# Side-chain swaps in a nanobody modelled against a PemK/MazF family toxin

The site posed a problem of mixed chemistry. Its helices, strands and loops placed hydrophobic side chains beside charges of both signs and accessible backbone groups, so a binder had to cover nonpolar surface while accommodating polar neighbours. The target was a type II toxin-antitoxin system PemK/MazF family toxin from Chloroflexota, possibly one domain of the protein, and the binder was a nanobody (VHH). All structures and outcomes here were computed, with every verdict coming from a prediction and none from an assay.

Target sequence: MLERGDIVLARFPFTDRTGTKVRPVLILAEVPGPHRDFLVMFISSQLKQALAGINVILDTAHPAFLRTGLKTASVFKVAKVASLSESLIVGPIGQLDDEMFQVLIGRLVHLLQTGQLPTAD

Starting nanobody: QVQLVESGGGLVQAGGSLRLSCAASGITVSNYNTGWYRQAPGKERELVAGILVVGGSTYYADSVKGRFTISRDNAKNTVYLQMNSLKPEDTAVYYCAAAHPFYRGDSYWGQGTQVTVSS

The two are predicted to dock like this:
């Protein structure tokens, strides 16, 4: 059963140059309904996409990295959220540390409530 | 019930080598993401090498790439860290860790083995 904080591989039929890809995403919530849909946050291995004040880097030296099942240092793209059908989920690969999950949720909620990045101060 | 027992630490001159072993009991290591963390005095633990269940890939921290090699012997239920070209900054307590990728809270740590690299 997929739960909040699980890291899974999912198929993404994007319109960009890459077409359909299997990529890691973070499970944020299950969406109730006749089909099982999940809200997910995108994860990228492109560390140059980390933006100060919003995106969070999980680097490979982090104590919780081993549990995630990620292959390399990764960026959690807080503003890149989607609803995906369960049928697009290939399977779980690991789990995000609970503390980091709450940080990501807090940043997403702040962005949604205010339309702005969290303040540095 | 579950035990991870590290061995192979010690004192070594810079440029030397050590091989760490992590013997596991109570789990089958091939079902777990396994790896080696290290912690120097006054610093947080950091992952230096790992073997992942899904995809079977290995991970190395940038500071150890090309010098350290992680491996697993499933018949002996043991994970190894071969450490070559050791530097004084590699001095730390090295911990074996195992984390199940699918079962929450199913994670284990060894007691640690000291590695000291003299200049």
């Amino acid at each position: 059963m997929l739960e909040r904080g699980d890291i899974v591989l999912a198929r993404f039929p994007f319109t960009d140059r890459t077409g359909t890809k299997v990529r890691p995403v973070l499970i944020l919530a299950e969406v109730p309904g006749p089909h099982r849909d999940f809200l997910v946050m995108f994860i990228s291995s492109q560390l140059k996409q980390a933006l100060a004040g919003i995106n969070v880097i999980l680097d490979t030296a982090h104590p919780a990295f081993l549990r995630t099942g990620l292959k390399t240092a990764s960026v959690f793209k807080v503003a890149k959220v989607a609803s995906l059908s369960e049928s697009l989920i290939v399977g779980p690969i690991g789990q995000l540390d609970d503390e980091m999950f709450q940080v990501l949720i807090g940043r997403l909620v702040h962005l949604l409530q205010t339309g702005q990045l969290p303040t540095a101060d | 019930q579950v035990q991870l027992v590290e061995s192979g630490g010690g004192l070594v001159q810079a440029g030397g080598s050590l091989r760490l072993s992590c013997a596991a009991s109570g789990i089958t290591v091939s079902n777990y993401n396994t790896g080696w963390y290290r912690q120097a005095p006054g610093k947080e633990r950091e992952l230096v090498a790992g073997i992942l269940v899904v995809g079977g890939s290995t991970y190395y921290a940038d500071s150890v790439k090309g010098r350290f090699t992680i491996s697993r012997d499933n018949a002996k239920n043991t994970v190894y860290l071969q450490m070559n070209s050791l530097k004084p900054e590699d001095t730390a307590v090295y911990y074996c860790a195992a984390a199940h990728p699918f079962y929450r809270g199913d994670s284990y740590w060894g007691q640690g083995t000291q590695v000291t690299v003299s200049s």

Residues are numbered sequentially along each chain, without an antibody numbering scheme. In the starting model, binder N33, Y37 and L47 gathered around target L66. Binder L52, V54 and Y59 lay against target G69, I93 and T60, respectively, while CDR3 reached target R67, P92, Q95 and the N-terminal segment. Each design carried one swap and was compared with the template, meaning the best design up to that point.

## 1. A to S at position 97

The variant with A to S at position 97 looked like neither a better nor a worse predicted binder than the template. This residue, at the base of CDR3, only grazed target L66 as either alanine or serine. The added hydroxyl found no partner on the target, and the swap was not kept.

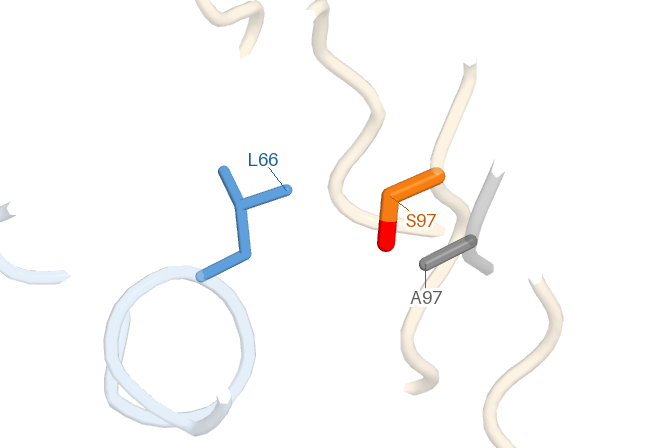
The A to S swap at position 97 near target L66, with the old side chain in gray, the new one in orange and target residues in blue. Only one of the repeated predictions is pictured each time, with dashes for its possible hydrogen bonds; the text counts only contacts that most of the models share.

## 2. R to S at position 104

When R to S at position 104 was introduced, the modelled complex was weaker. In the template, this CDR3 arginine formed salt bridges with target E3 and D6, hydrogen-bonded to the backbone of target R4 and lay against target Q95, although it also came close to the like charge of target R67. The serine variant could not be placed reliably on the target. Serine is short and neutral, so the loss of reach, charge or both may have been responsible.

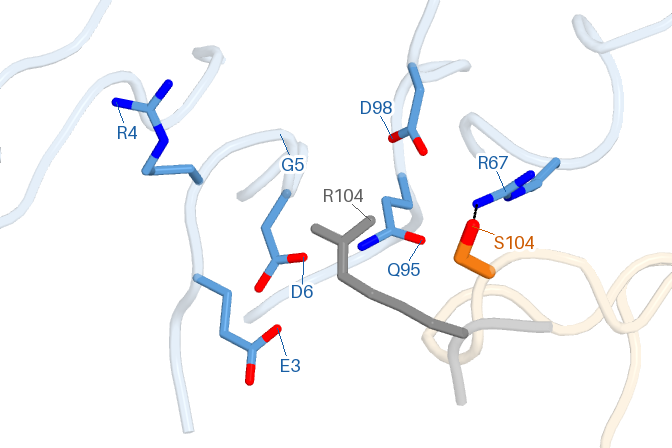
The R to S swap at position 104, shown with target E3, R4, D6, R67, Q95 and D98.

## 3. R to Q at position 104

In silico, R to Q at position 104 lowered the expected affinity for the target. Glutamine retains much of arginine's length and can donate hydrogen bonds, but it cannot form salt bridges like those to target E3 and D6. The binding geometry was again uncertain. Together with the serine result, this suggested that a neutral polar group was insufficient here, and R104 stayed.

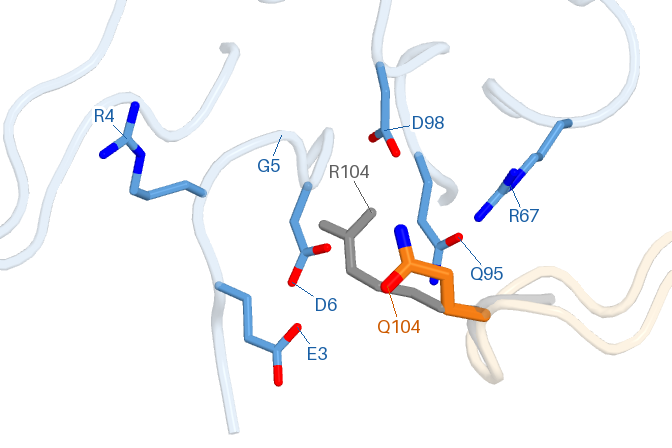
The R to Q swap at position 104, laid onto the template's pose, with target E3, R4, D6, R67, Q95 and D98.

## 4. N to D at position 33

N to D at position 33 was a probable impairment to predicted binding. Binder N33, in CDR1, rested on target L66 and hydrogen-bonded to its backbone, whereas the variant yielded no dependable model of the complex. Aspartate has nearly the same shape but replaces the amide NH2 with a charged oxygen. It may therefore have removed a hydrogen-bond donor while placing a charge against a hydrophobic residue. The asparagine was retained.

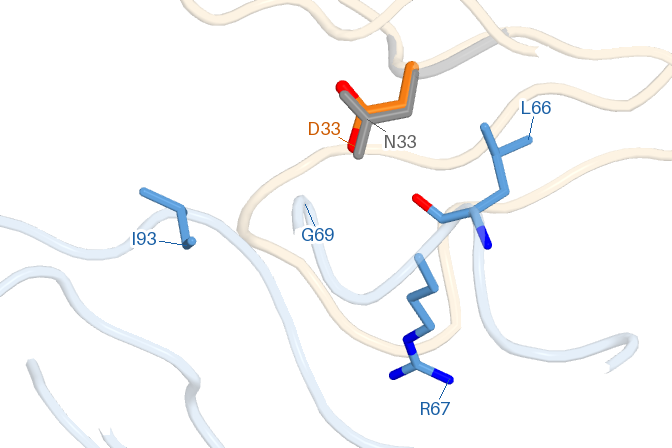
The N to D swap at position 33, laid onto the template's pose, with target L66, R67, G69 and I93.

## 5. R to D at position 104

For predicted binding to the target, R to D at position 104 was harmful. The swap put a short, negative side chain where arginine had paired with target E3 and D6, and the variant settled into no convincing pose. Repulsion from those acidic residues was plausible, although the neutral replacements suggested that losing the positive charge was already enough.

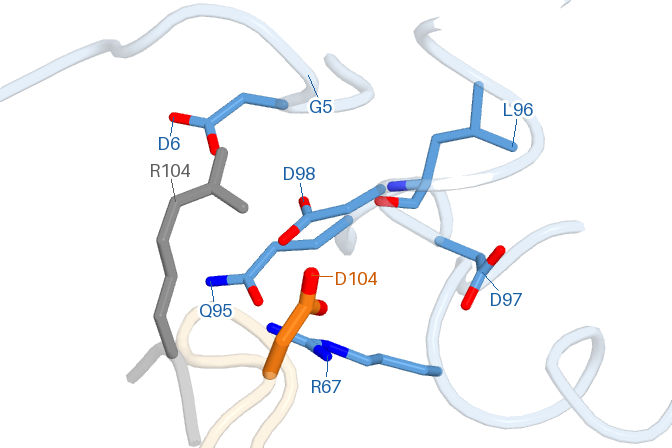
The R to D swap at position 104, laid onto the template's pose, with target D6, R67, Q95, D97 and D98.

## 6. G to M at position 35

Computationally, the binder carrying G to M at position 35 bound unfavorably compared with the template. Binder G35, at the end of CDR1, made only glancing contact with target L66, and the methionine variant had no well-defined pose. A hydrophobic side chain might have complemented leucine, but binder N33, Y37 and L47 already surrounded that residue. Glycine probably left the room that L66 needed, and it was kept.

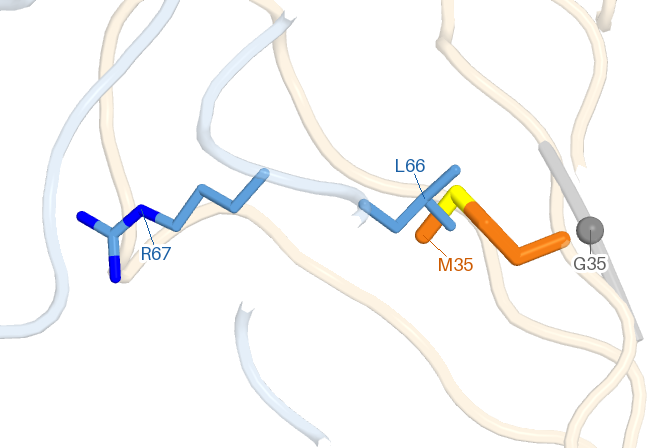
The G to M swap at position 35, laid onto the template's pose, with target L66 and R67.

## 7. S to R at position 57

The variant with S to R at position 57 looked like a worse binder than the template in the prediction. This CDR2 serine lay just within reach of target K71. With arginine, the nanobody's placement became uncertain. A long cation beside a lysine could have caused repulsion or crowding, and this design could not separate the two. The template was unchanged.

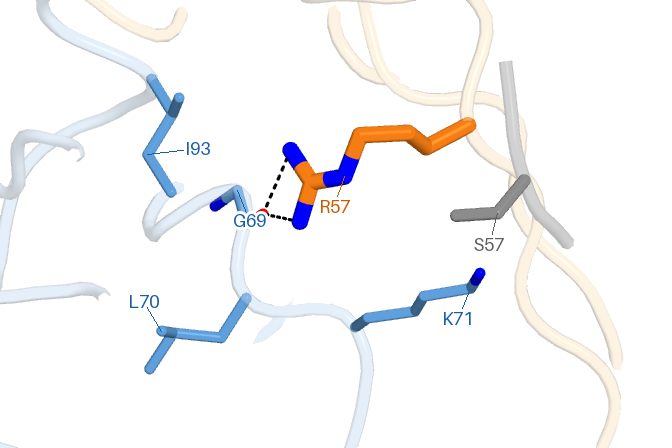
The S to R swap at position 57, shown with target G69, L70, K71 and I93.

## 8. R to K at position 104

When R to K at position 104 was introduced, the modelled complex was about as tight as before. Lysine gave up arginine's links to target E3, R4 and D6, but kept the contact with target Q95 and formed a salt bridge with target D98. Of the replacements tried here, only this one preserved the positive charge and only this one held its ground. The position therefore appeared to need a long cation, with some freedom in its acidic partner. With no gain, R104 remained.

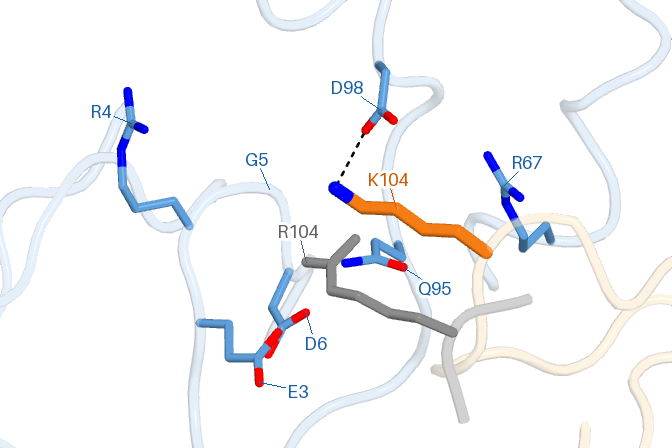
The R to K swap at position 104, shown with target E3, R4, D6, R67, Q95 and D98.

## 9. Y to I at position 103

In silico, Y to I at position 103 raised the expected affinity for the target. Both side chains at this CDR3 position merely brushed target Q95, so the contacts did not explain the improvement. The β-branched isoleucine may have influenced the loop conformation between binder F102 and R104, but that was conjecture. This design became the template.

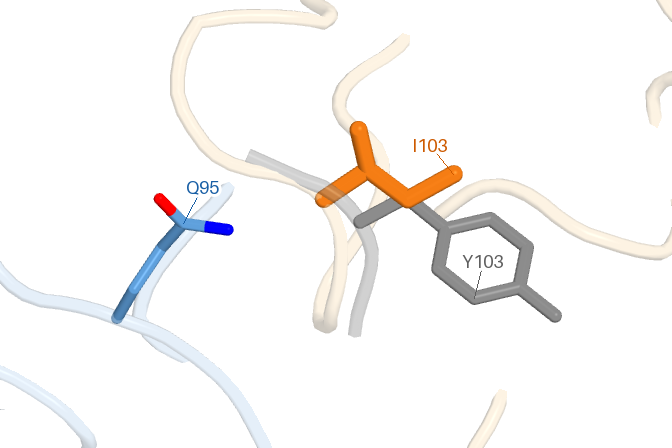
The Y to I swap at position 103, shown with target Q95.

## 10. S to I at position 107

S to I at position 107 was a probable wash for predicted binding. The CDR3 serine had scarcely reached target R67, whereas isoleucine lay against both target A64 and R67. The backbone of binder G105 also gained a hydrogen bond to target R67. These additions brought no net benefit, for reasons the contacts did not reveal, and the swap was not carried forward.

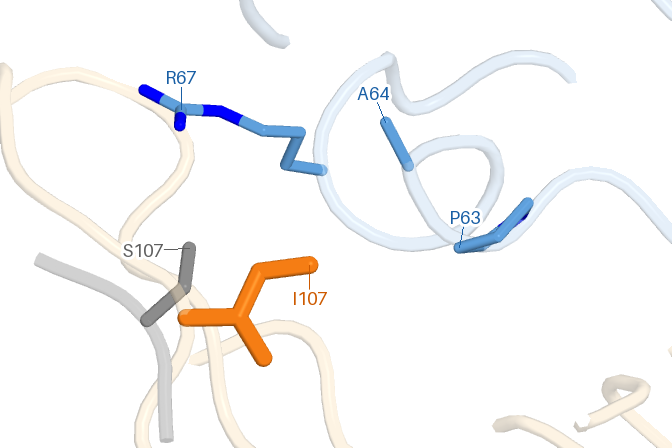
The S to I swap at position 107, shown with target P63, A64 and R67.

## 11. G to L at position 35

For predicted binding to the target, G to L at position 35 was severely harmful. Glycine's slight contact with target L66 gave way to a complex with no trustworthy geometry. As with methionine, the likely cause was bulk in a confined space, and the branched leucine would have had fewer ways to bend aside. G35 was retained.

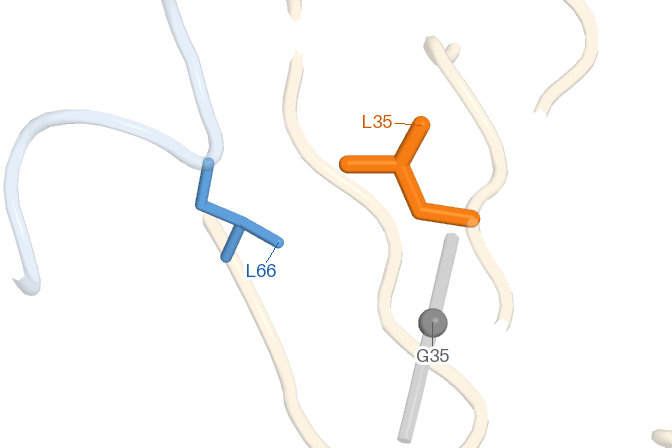
The G to L swap at position 35, shown with target L66.

## 12. L to N at position 52

Computationally, the binder carrying L to N at position 52 bound far more favorably than the template. In CDR2, leucine had simply rested on target G69. Asparagine kept that contact and added a hydrogen bond to the G69 backbone. Because glycine has no side chain, its peptide groups are often accessible, which probably made an amide a better partner than a hydrocarbon.

The interface also shifted elsewhere. Binder Y37 left target L66 and hydrogen-bonded to the backbone of target T60, binder P101 formed a backbone-to-backbone hydrogen bond with target Q95, and binder F102 gained contact with target G94. The benefit may thus have extended beyond the local bond. This design, carrying I103 and N52, became the template.

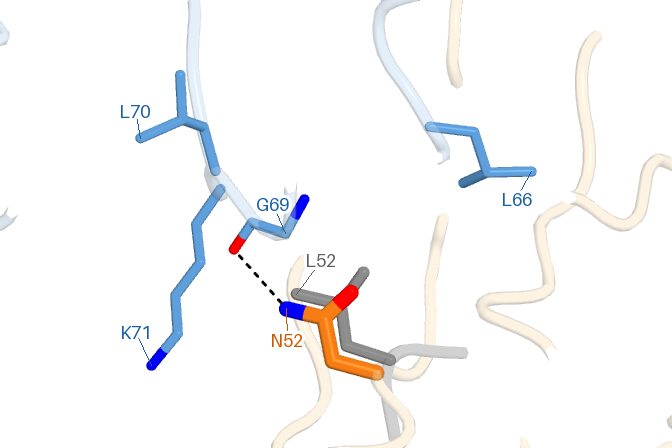
The L to N swap at position 52, shown with target L66, G69, L70 and K71.

## 13. F to V at position 102

The variant with F to V at position 102 looked like a far worse predicted binder than the template. The CDR3 phenylalanine had covered target P92, I93 and G94. Valine lay against P92 alone, although its backbone hydrogen-bonded to target Q95. Binder P101 lost its own bond to Q95, binder A99 lost contact with target L66, and binder Y37 moved its hydrogen bond from the backbone of target T60 to that of P63. A new bond from binder N33 to the backbone of target I93 did not compensate. The broad ring probably both covered the strand and steadied the pose, and it was kept.

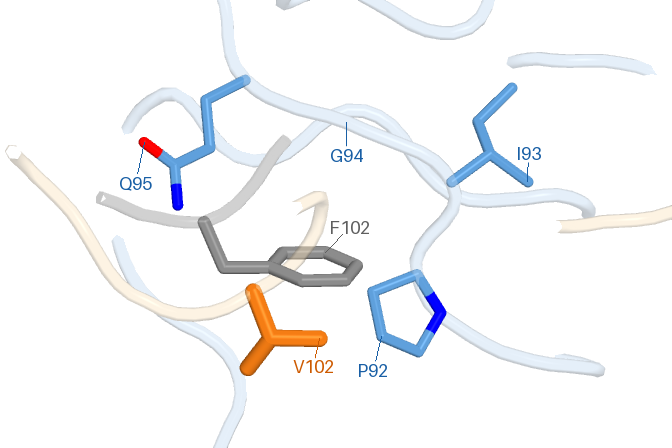
The F to V swap at position 102, shown with target P92, I93, G94 and Q95.

## 14. D to G at position 106

When D to G at position 106 was introduced, the predicted strength of the complex was essentially unchanged. Neither residue made lasting contact with the target from this CDR3 position. The backbone of binder G105 gained a hydrogen bond to target R67, while binder R104 lost its packing against target R67 and D98. These changes may have offset each other, and D106 stayed.

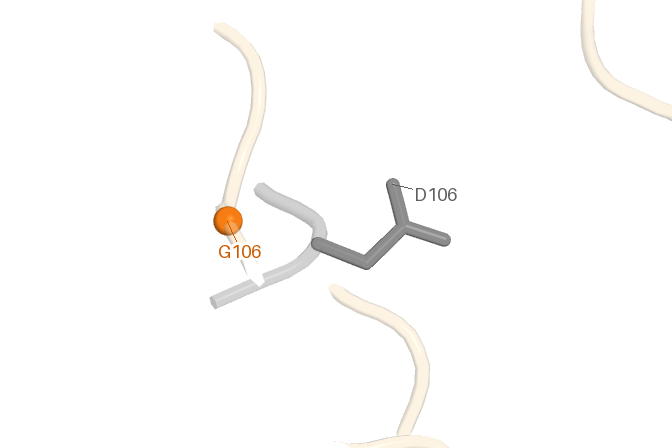
The D to G swap at position 106, with no target residue close enough to be drawn.

## 15. G to Y at position 35

In silico, G to Y at position 35 sharply lowered the expected affinity for the target. A large, rigid ring replaced the glycine that had lightly touched target L66, and no reliable pose emerged. Flexible, branched and aromatic side chains had now all been unfavorable here, which supported a steric explanation, although an effect on the nanobody's own fold could not be excluded. The swap was discarded.

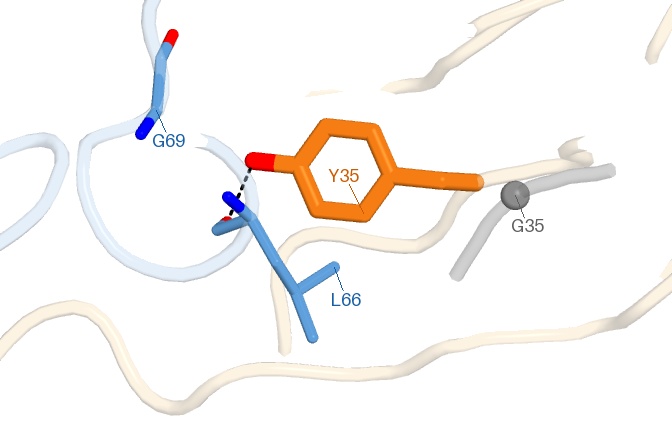
The G to Y swap at position 35, shown with target L66 and G69.

## 16. A to V at position 99

A to V at position 99 was, by prediction, a probable wash. Both residues sat against target L66 and R67 from CDR3. Binder Y37 gained contact with target P63 and L66, and moved its hydrogen bond from the backbone of target T60 to that of P63. Meanwhile, binder L47 lost contact with target T60, and binder P101 lost its bond to target Q95. The extra bulk seemed to have been absorbed through an even exchange of contacts, and A99 remained.

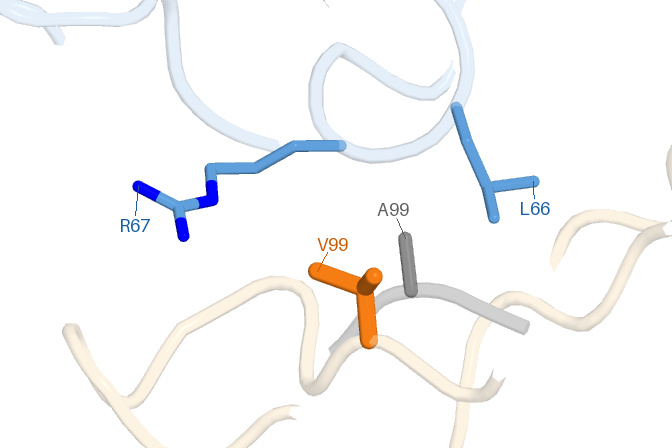
The A to V swap at position 99, shown with target L66 and R67.

## The resulting nanobody

The best design overall was design 12, which combined Y to I at position 103 with L to N at position 52. It was predicted to bind far better than the starting nanobody, and its interface was modelled with confidence.

Final sequence: QVQLVESGGGLVQAGGSLRLSCAASGITVSNYNTGWYRQAPGKERELVAGINVVGGSTYYADSVKGRFTISRDNAKNTVYLQMNSLKPEDTAVYYCAAAHPFIRGDSYWGQGTQVTVSS

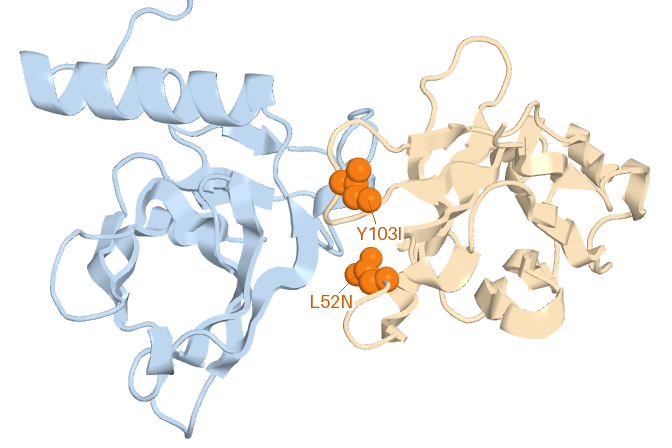
The whole final complex, with the target in pale blue, the binder in pale orange and the side chains that differ from the start as orange spheres.

## What the predictions favored at this site

The predictions favored amides where the target offered backbone partners: binder N33 at target L66 and binder N52 at target G69. They also favored a broad hydrophobic ring at binder position 102, covering target P92 to G94, and a long cation at position 104. Arginine and lysine performed alike when compared, and in the final model R104 paired with target D98 and hydrogen-bonded to the backbone of target L96. Isoleucine was preferred to tyrosine at binder position 103, without a clear structural reason.

In supporting roles, binder Y37 and L47 met target T60, V54 lay on target I93, S57 and Y59 engaged target K71, and P101 bonded to the backbone of target Q95. Of these, only position 57 was varied. The swaps tried at binder positions 97, 99, 106 and 107 made little predicted difference, even when they added contacts.

The changes to avoid, according to the predictions, were a bulky replacement for binder G35 beside target L66, aspartate at position 33, arginine at position 57 near target K71, shrinking F102 to valine, and a neutral or acidic residue at position 104.